Target: DUF6968 domain-containing protein from Sphingomonadaceae (possibly a single domain of it).

Target sequence: MAGTGALPFVERVFEFDGGTLPVRFHTPVLQPGGEFRCYYCIEWPHGAKWKHACGLDGLQALILAMRSVHTLLIAHDLYSAGLLTWCDSADLDLPPAWPPYEPPSSD

Starting binder sequence: DEEVEILAELIEELFDRIKDLARKGATLKELQKYAKKELERLAKAFGLNIEQFAEVFVKLRAEMLEDDDDDDDIDNRVISVFEQVLYDIYQRYQ

This is the structural model for those sequences.
């Protein structure tokens, strides 16, 4: 059974294609094998996507989960089209997606 | 350009190798140690060219994360290993 993803502890709601895109992170959970997992959910309009990141402790797992979300969002076609924003900005205010990624120009 | 394509192939092969180690029961710490050793070896072989590494990882990371099955614990673990190790290497060679 996956870790308890039923209790999100933080979320951010992005502007997406004229609507919203909720992203929720769940409390990192220690697994039996000694790794921590941080489950997260991106609520895409066509269906929610659940993933997790794995870390040596809860902080590492959480940071990696946030980086993964950052990566997935900036890789989306609508991000480069300027239709995925937070507070009307292409700066999504998440931990850096490594390697650093420059937001597209809105020429 | 051609060096970036070769690097990408080598990193994809490393990704598959780390995936196999995870399936055989390697711990997260063991995977990170192995990945660090192999990625540092590749960085040295390509002259510690951080720009080439950045190009490869933008493309590869996005593809790996989008292709993940929600049920594949191994894929999520290996991606976490790559993300942490690549970030650590990039930070040291800034």
């Amino acid at each position: 059974m996956a870790g308890t993803g039923a209790l999100p502890f933080v979320e951010r709601v992005f502007e997406f294609d004229g609507g919203t895109l909720p992203v929720r992170f769940h409390t990192p959970v220690l697994q039996p094998g000694g790794e921590f997992r941080c489950y997260y959910c991106i609520e895409w309009p066509h269906g929610a996507k659940w993933k997790h990141a794995c870390g040596l402790d809860g902080l590492q797992a959480l940071i990696l989960a946030m980086r993964s979300v950052h990566t997935l969002l900036i890789a989306h076609d609508l991000y480069s089209a300027g239709l995925l924003t937070w507070c009307d900005s292409a700066d999504l205010d998440l931990p850096p997606a490594w390697p650093p990624y420059e937001p597209p120009s809105s020429d | 350009d051609e060096e970036v394509e070769i690097l990408a192939e080598l990193i994809e092969e490393l990704f598959d190798r780390i995936k196999d180690l995870a399936r055989k029961g390697a711990t997260l710490k063991e995977l990170q140690k192995y990945a660090k050793k192999e990625l540092e070896r590749l960085a040295k072989a390509f002259g510690l060219n951080i720009e080439q590494f950045a190009e490869v990882f933008v493309k590869l990371r996005a593809e790996m994360l989008e292709d993940d099955d929600d049920d594949d614990d191994i894929d999520n673990r290996v991606i976490s290993v790559f993300e942490q190790v690549l970030y650590d290497i990039y930070q040291r060679y800034q």

All structures and binding outcomes below are computational predictions, not measurements.

## Step 1: D70V and S80W

Binder loop residue D70 only grazes target K51, while S80, in helix 4, rests on target C54 and hydrogen-bonds to its backbone. The D70V/S80W change seems to hurt predicted binding greatly. The mutant cannot be placed on the target with confidence. Tryptophan probably crowds a site that suits a small hydroxyl side chain, although D70V may contribute. The starting design remains the baseline.

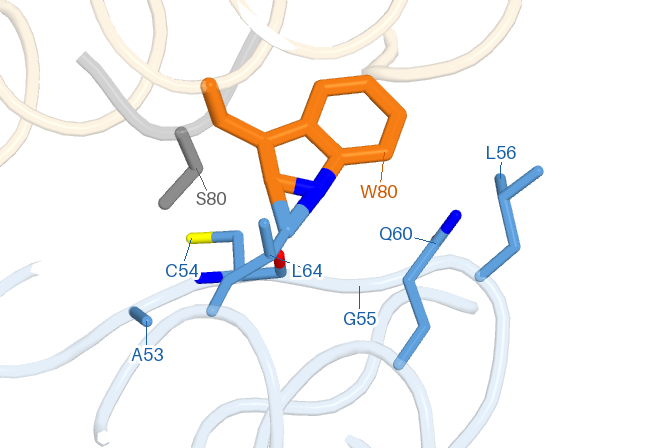
S80W near target C54, G55 and L56, with the old side chain in gray, the new one in orange and target residues in blue. Only one of the repeated predictions is pictured each time, with dashes for its possible hydrogen bonds; a bond that most other predictions lack is treated as absent in the text.

## Step 2: A62V and R77K

In binder helix 3, A62 lightly brushes target T71 and A75. In helix 4, R77 forms a salt bridge with target E35 and touches C54, but lies near the like-charged target R37. Under this variant, interaction with the target is predicted to be strongly favoured. V62 packs against target A75, and K77 keeps both contacts without the close approach to R37. Fuller packing, less repulsion or both may explain the gain. Both mutations enter the baseline.

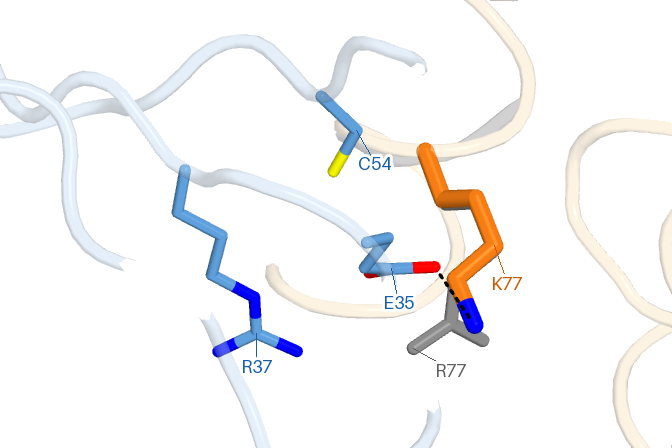
R77K with target E35, R37 and C54.

## Step 3: D68F and Y90I

Binder loop residue D68 pairs with target K49, and Y90, in helix 4, lies against target W98 and P100. Under these mutations, the modelled interface becomes much weaker. F68 loses the salt bridge, I90 reaches only W98, and binder N76 loses its hydrogen bond to target H52. Removing a charge pair and a broad ring probably costs more than the new hydrophobic side chains return. The baseline stands.

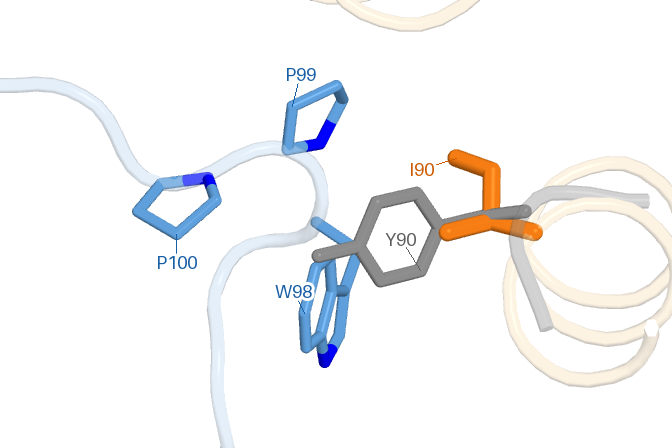
Y90I with target W98, P99 and P100.

## Step 4: Q84M and L86V

In binder helix 4, Q84 packs against target Q60 and L64, and L86 against target W98. The change seems to hurt predicted binding severely. M84 keeps the same neighbours and V86 adds target P99, but binder Q32 loses its contacts with target L56 and Q60. Replacing the amide may unsettle the polar patch around Q60, though the two mutations cannot be separated. Neither is kept.

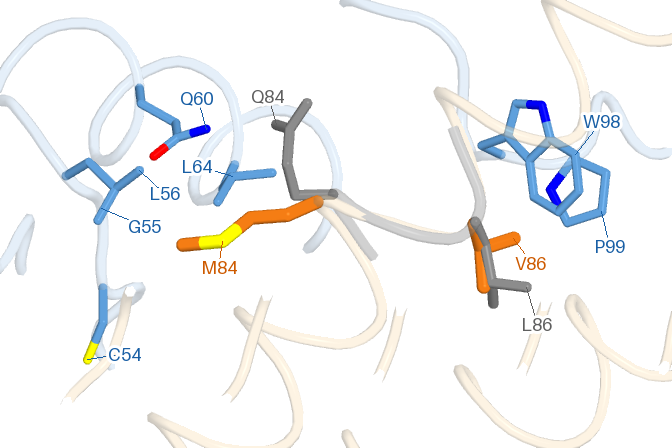
Q84M and L86V with target Q60, L64, W98 and P99.

## Step 5: L65Q and D72E

Binder L65, in helix 3, touches target L72, whereas D72, in helix 4, has no stable partner. Under this variant, interaction is expected to be disfavoured. Q65 still touches target L72 and adds a backbone hydrogen bond with target K49, while E72 stays unpaired. Binder Q32 loses its hydrogen bond to target Q60 and binder R61 slips off target T71, so the cost may be indirect. The baseline is unchanged.

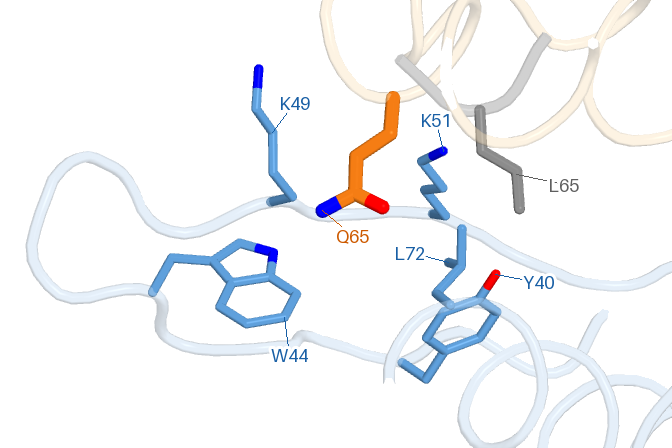
L65Q with target K49, K51 and L72.

## Step 6: L48F and D72E

Neither binder loop residue L48 nor D72 in helix 4 makes lasting contact with the target. Under these mutations, the predicted interface becomes weaker. F48 remains out of contact, and E72 gains a salt bridge with target K51, but binder Q32 again loses its bond to target Q60. An exposed charge pair may be worth little, since competing water weakens it. Both mutations are dropped.

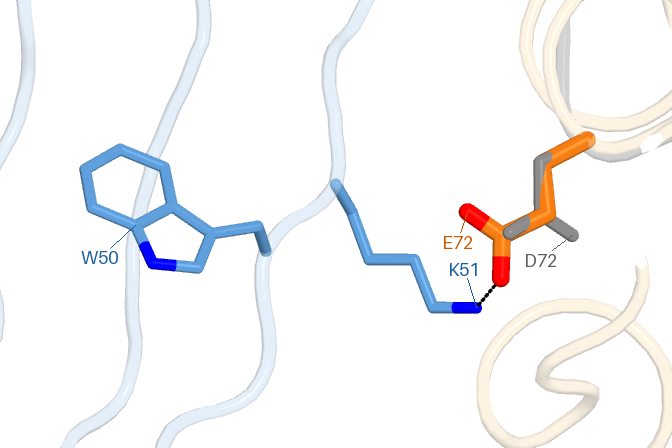
D72E with target W50 and K51.

## Step 7: E55Y and N76R

Binder E55, in helix 3, has no steady partner, while N76, in helix 4, packs against and hydrogen-bonds to target H52. The change seems to hurt modelled binding substantially. Y55 makes no stable contact. R76 still touches H52 but gives up the hydrogen bond and brings positive charge near target K51, a likely source of repulsion. The baseline is retained.

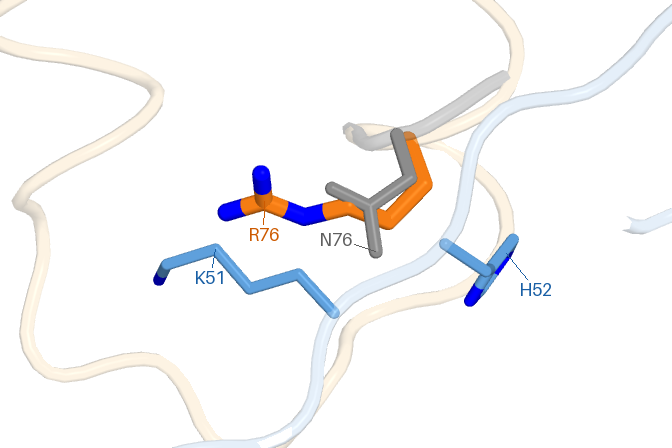
N76R with target K51 and H52.

## Step 8: L65E and E83L

Binder L65 rests on target L72, and E83, in helix 4, only skims target L64 and A97. Under this variant, interaction is predicted to be favoured. E65 keeps the L72 contact and gains a backbone hydrogen bond with target K49, while L83 packs against target L64 and S68. Q65 made the same contacts in step 5 without an overall gain, so the benefit may come from the negative charge near the target's lysines or from leucine covering a largely nonpolar patch. Both mutations are carried forward.

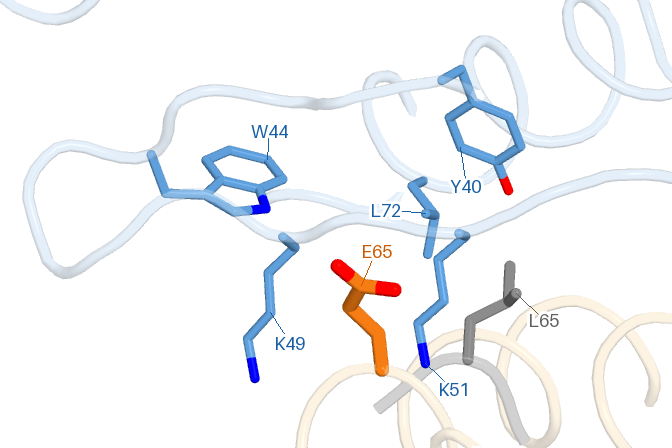
L65E with target K49, K51 and L72.

## Step 9: E40S and F57A

Binder E40, in helix 2, has no persistent target contact, and F57, in helix 3, leans on target T71. Under these mutations, the interface is expected to weaken. S40 is likewise out of contact, and A57 touches target W98 instead of T71. Losing the ring may leave a gap in the packing, and serine may also destabilise its helix. Neither is adopted.

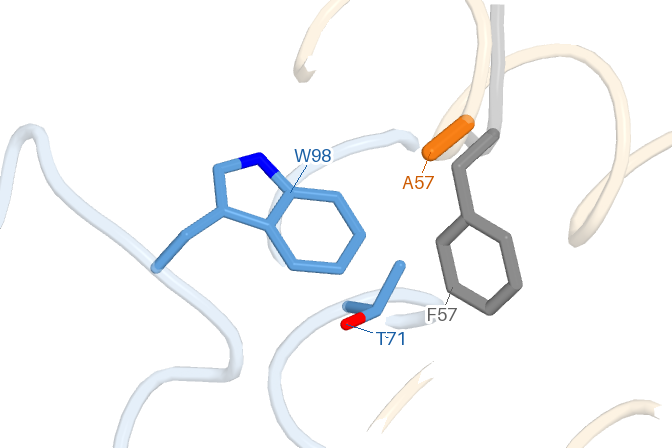
F57A with target T71 and W98.

## Step 10: R61A and L86Y

Binder R61, in helix 3, hydrogen-bonds to target Y40 and S68 and lies along T71 and L72. Binder L86 touches target W98. The change seems to hurt predicted binding greatly. A61 retains none of these contacts, Y86 shifts to target P99 and P100, and binder Y87 leaves target W98. Losing arginine's combined reach and hydrogen bonding is the likeliest cause. The baseline stays.

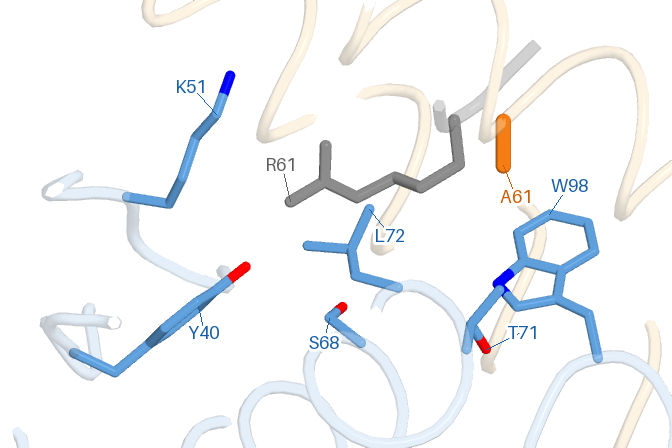
R61A with target Y40, S68, T71 and L72.

## Step 11: E55V and E63K

Binder E55 and E63, both in helix 3, lack steady target contacts. Under this variant, modelled interaction is favoured. Neither V55 nor K63 gains a partner, and the bond from binder R61 to target Y40 disappears, so contacts do not explain the result. Reducing the acidic binder's net negative charge may play a part. Both mutations join the baseline.

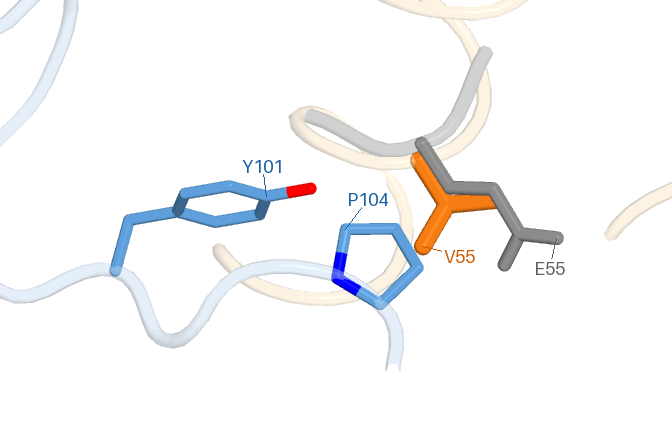
E55V with target Y101 and P104.

## Step 12: I50E and Y90M

Binder I50, in helix 3, packs against target W98 and P99, and binder Y90 against P99. Under these mutations, the predicted interface becomes weaker. E50 loses contact with the target, while M90 touches W98 instead of P99. A carboxylate probably suits this hydrophobic loop poorly, and methionine lacks a flat face to set against proline. Both are discarded.

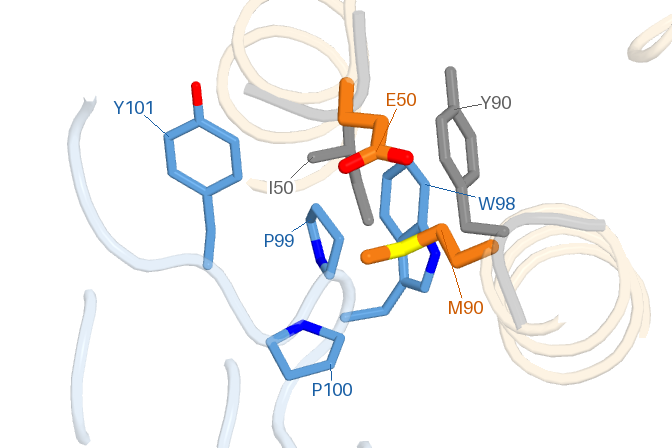
Y90M and I50E with target W98, P99 and P100.

## Step 13: Y87F and Q94H

Binder Y87, in helix 4, contacts target R67, W98 and P99, while the terminal Q94 grazes target P99 and P100. The change seems to hurt predicted binding. F87 keeps the same partners and H94 adds target Y101, so the contacts give no clear reason. The tyrosine hydroxyl may be useful beside R67, but its effect is not isolated. The baseline holds.

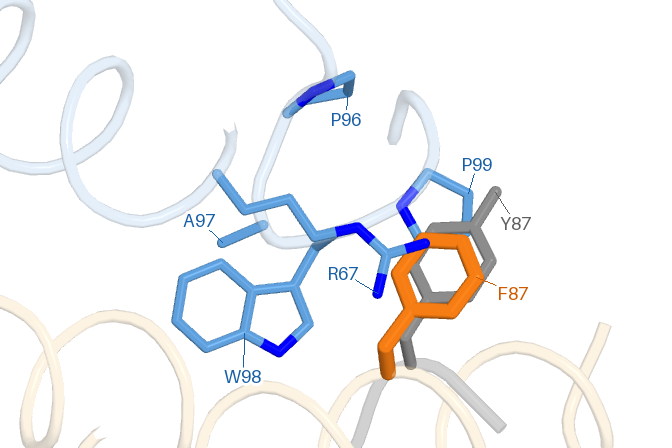
Y87F with target R67, W98 and P99.

## Step 14: E51L and Q84F

Binder E51, in helix 3, has no stable partner. Binder Q84 now hydrogen-bonds to target Q60 and packs against Q60 and L64. Under this variant, interaction is predicted to be disfavoured. L51 gains no contact, and F84 keeps only L64. As with methionine in step 4, a nonpolar side chain seems a poor match for Q60. Neither mutation is kept.

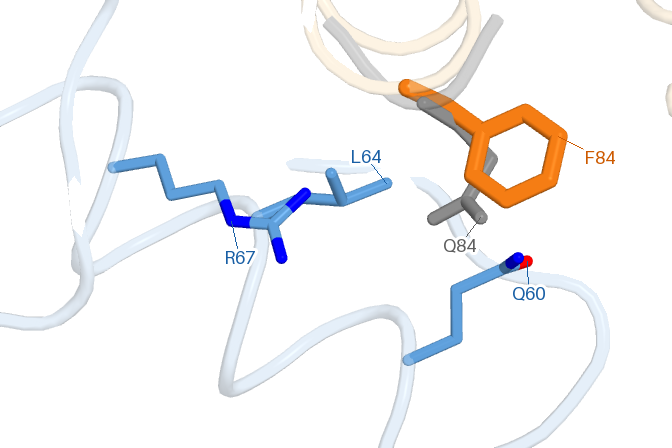
Q84F with target Q60, L64 and R67.

## Step 15: V58W and Q84E

Binder V58, in helix 3, sits against target A75 and W98, and binder Q84 engages target Q60 and L64. Under these mutations, the computed interface becomes weaker. W58 has no lasting contact, E84 keeps the Q60 hydrogen bond but loses packing there, and binder R61 loses its bond to target S68. Tryptophan may be too large for valine's niche, and glutamate may be costly to bury. The baseline is unchanged.

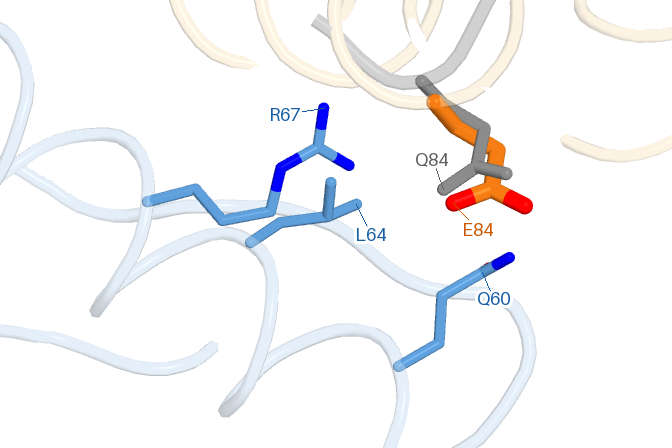
Q84E with target Q60, L64 and R67.

## Step 16: R61K and L83E

Binder R61 hydrogen-bonds to target S68 and packs along T71 and L72, while binder L83 covers target S68 and A97. The change seems to hurt modelled binding severely. K61 keeps the packing but not the hydrogen bond, and E83 touches only target L64. Lysine probably cannot replace arginine's forked hydrogen-bonding head, and restoring E83 may undo part of the gain from step 8. Both are rejected.

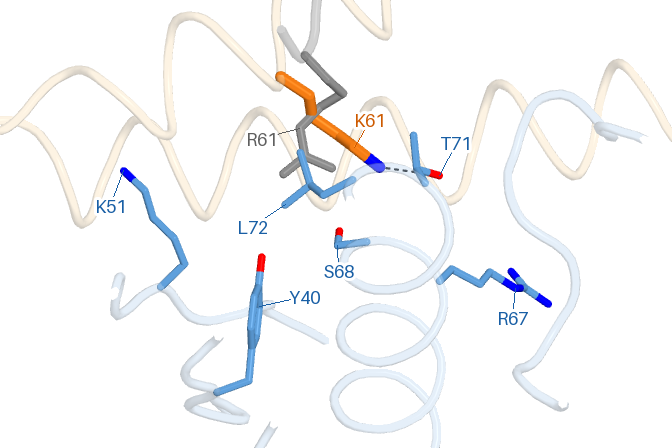
R61K with target S68, T71 and L72.

## Step 17: F57A and Q91K

Binder F57 now lies against target W98, and Q91, in helix 4, brushes target P99. Under this variant, interaction is expected to be disfavoured. Neither new residue holds a target contact, binder A54 leaves target W98, and binder R61 loses target S68 and L72. Together with step 9, this suggests that the F57 ring supports the surrounding packing. The baseline stands.

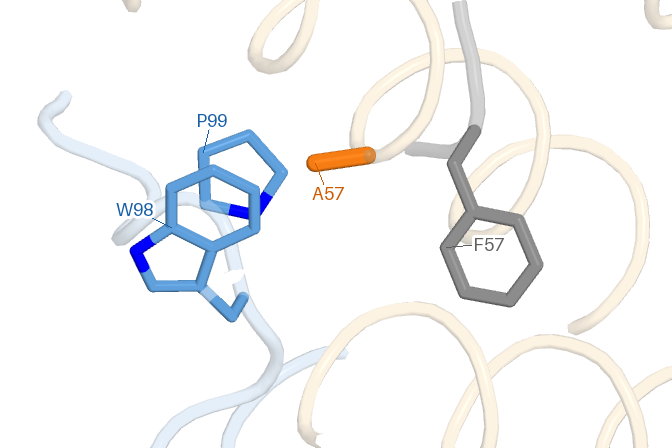
F57A with target W98 and P99.

## Final design

The best design is the baseline from step 11, carrying E55V, A62V, E63K, L65E, R77K and E83L. Its interface is modelled with confidence, and it is predicted to bind far better than the starting design.

Final binder sequence: DEEVEILAELIEELFDRIKDLARKGATLKELQKYAKKELERLAKAFGLNIEQFAVVFVKLRVKMEEDDDDDDDIDNKVISVFLQVLYDIYQRYQ

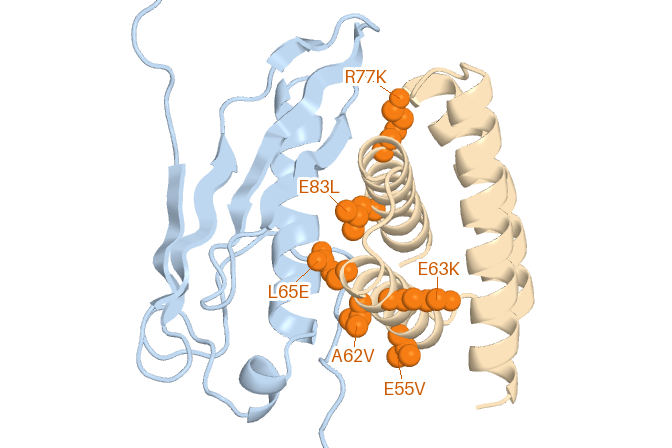
The final complex, with the target in pale blue, the binder in pale orange and side chains that differ from the start as orange spheres.

Because mutations come in pairs, preferences at single positions are inferences. Around the target's W98 and P99, the predictions favour hydrophobic and aromatic cover from binder I50, F57, V58, Y87 and Y90. Along the target helix spanning Q60 to A75, they favour arginine at binder position 61, leucine at 83 and glutamine at 84, with binder Q32 also bonding to Q60.

The target's strands appear to want matched polar partners: binder E65 for target K51, D73 for target R37, K77 for target E35, N76 for target H52 and a small S80 for the backbone of target C54. Binder L28 packs alongside, on target C54 to L56.

The predictions argue against tryptophan at binder positions 58 and 80, positive charge at 76, negative charge at 50 and 83, replacing R61 or Q84, and removing the rings at 57 and 90.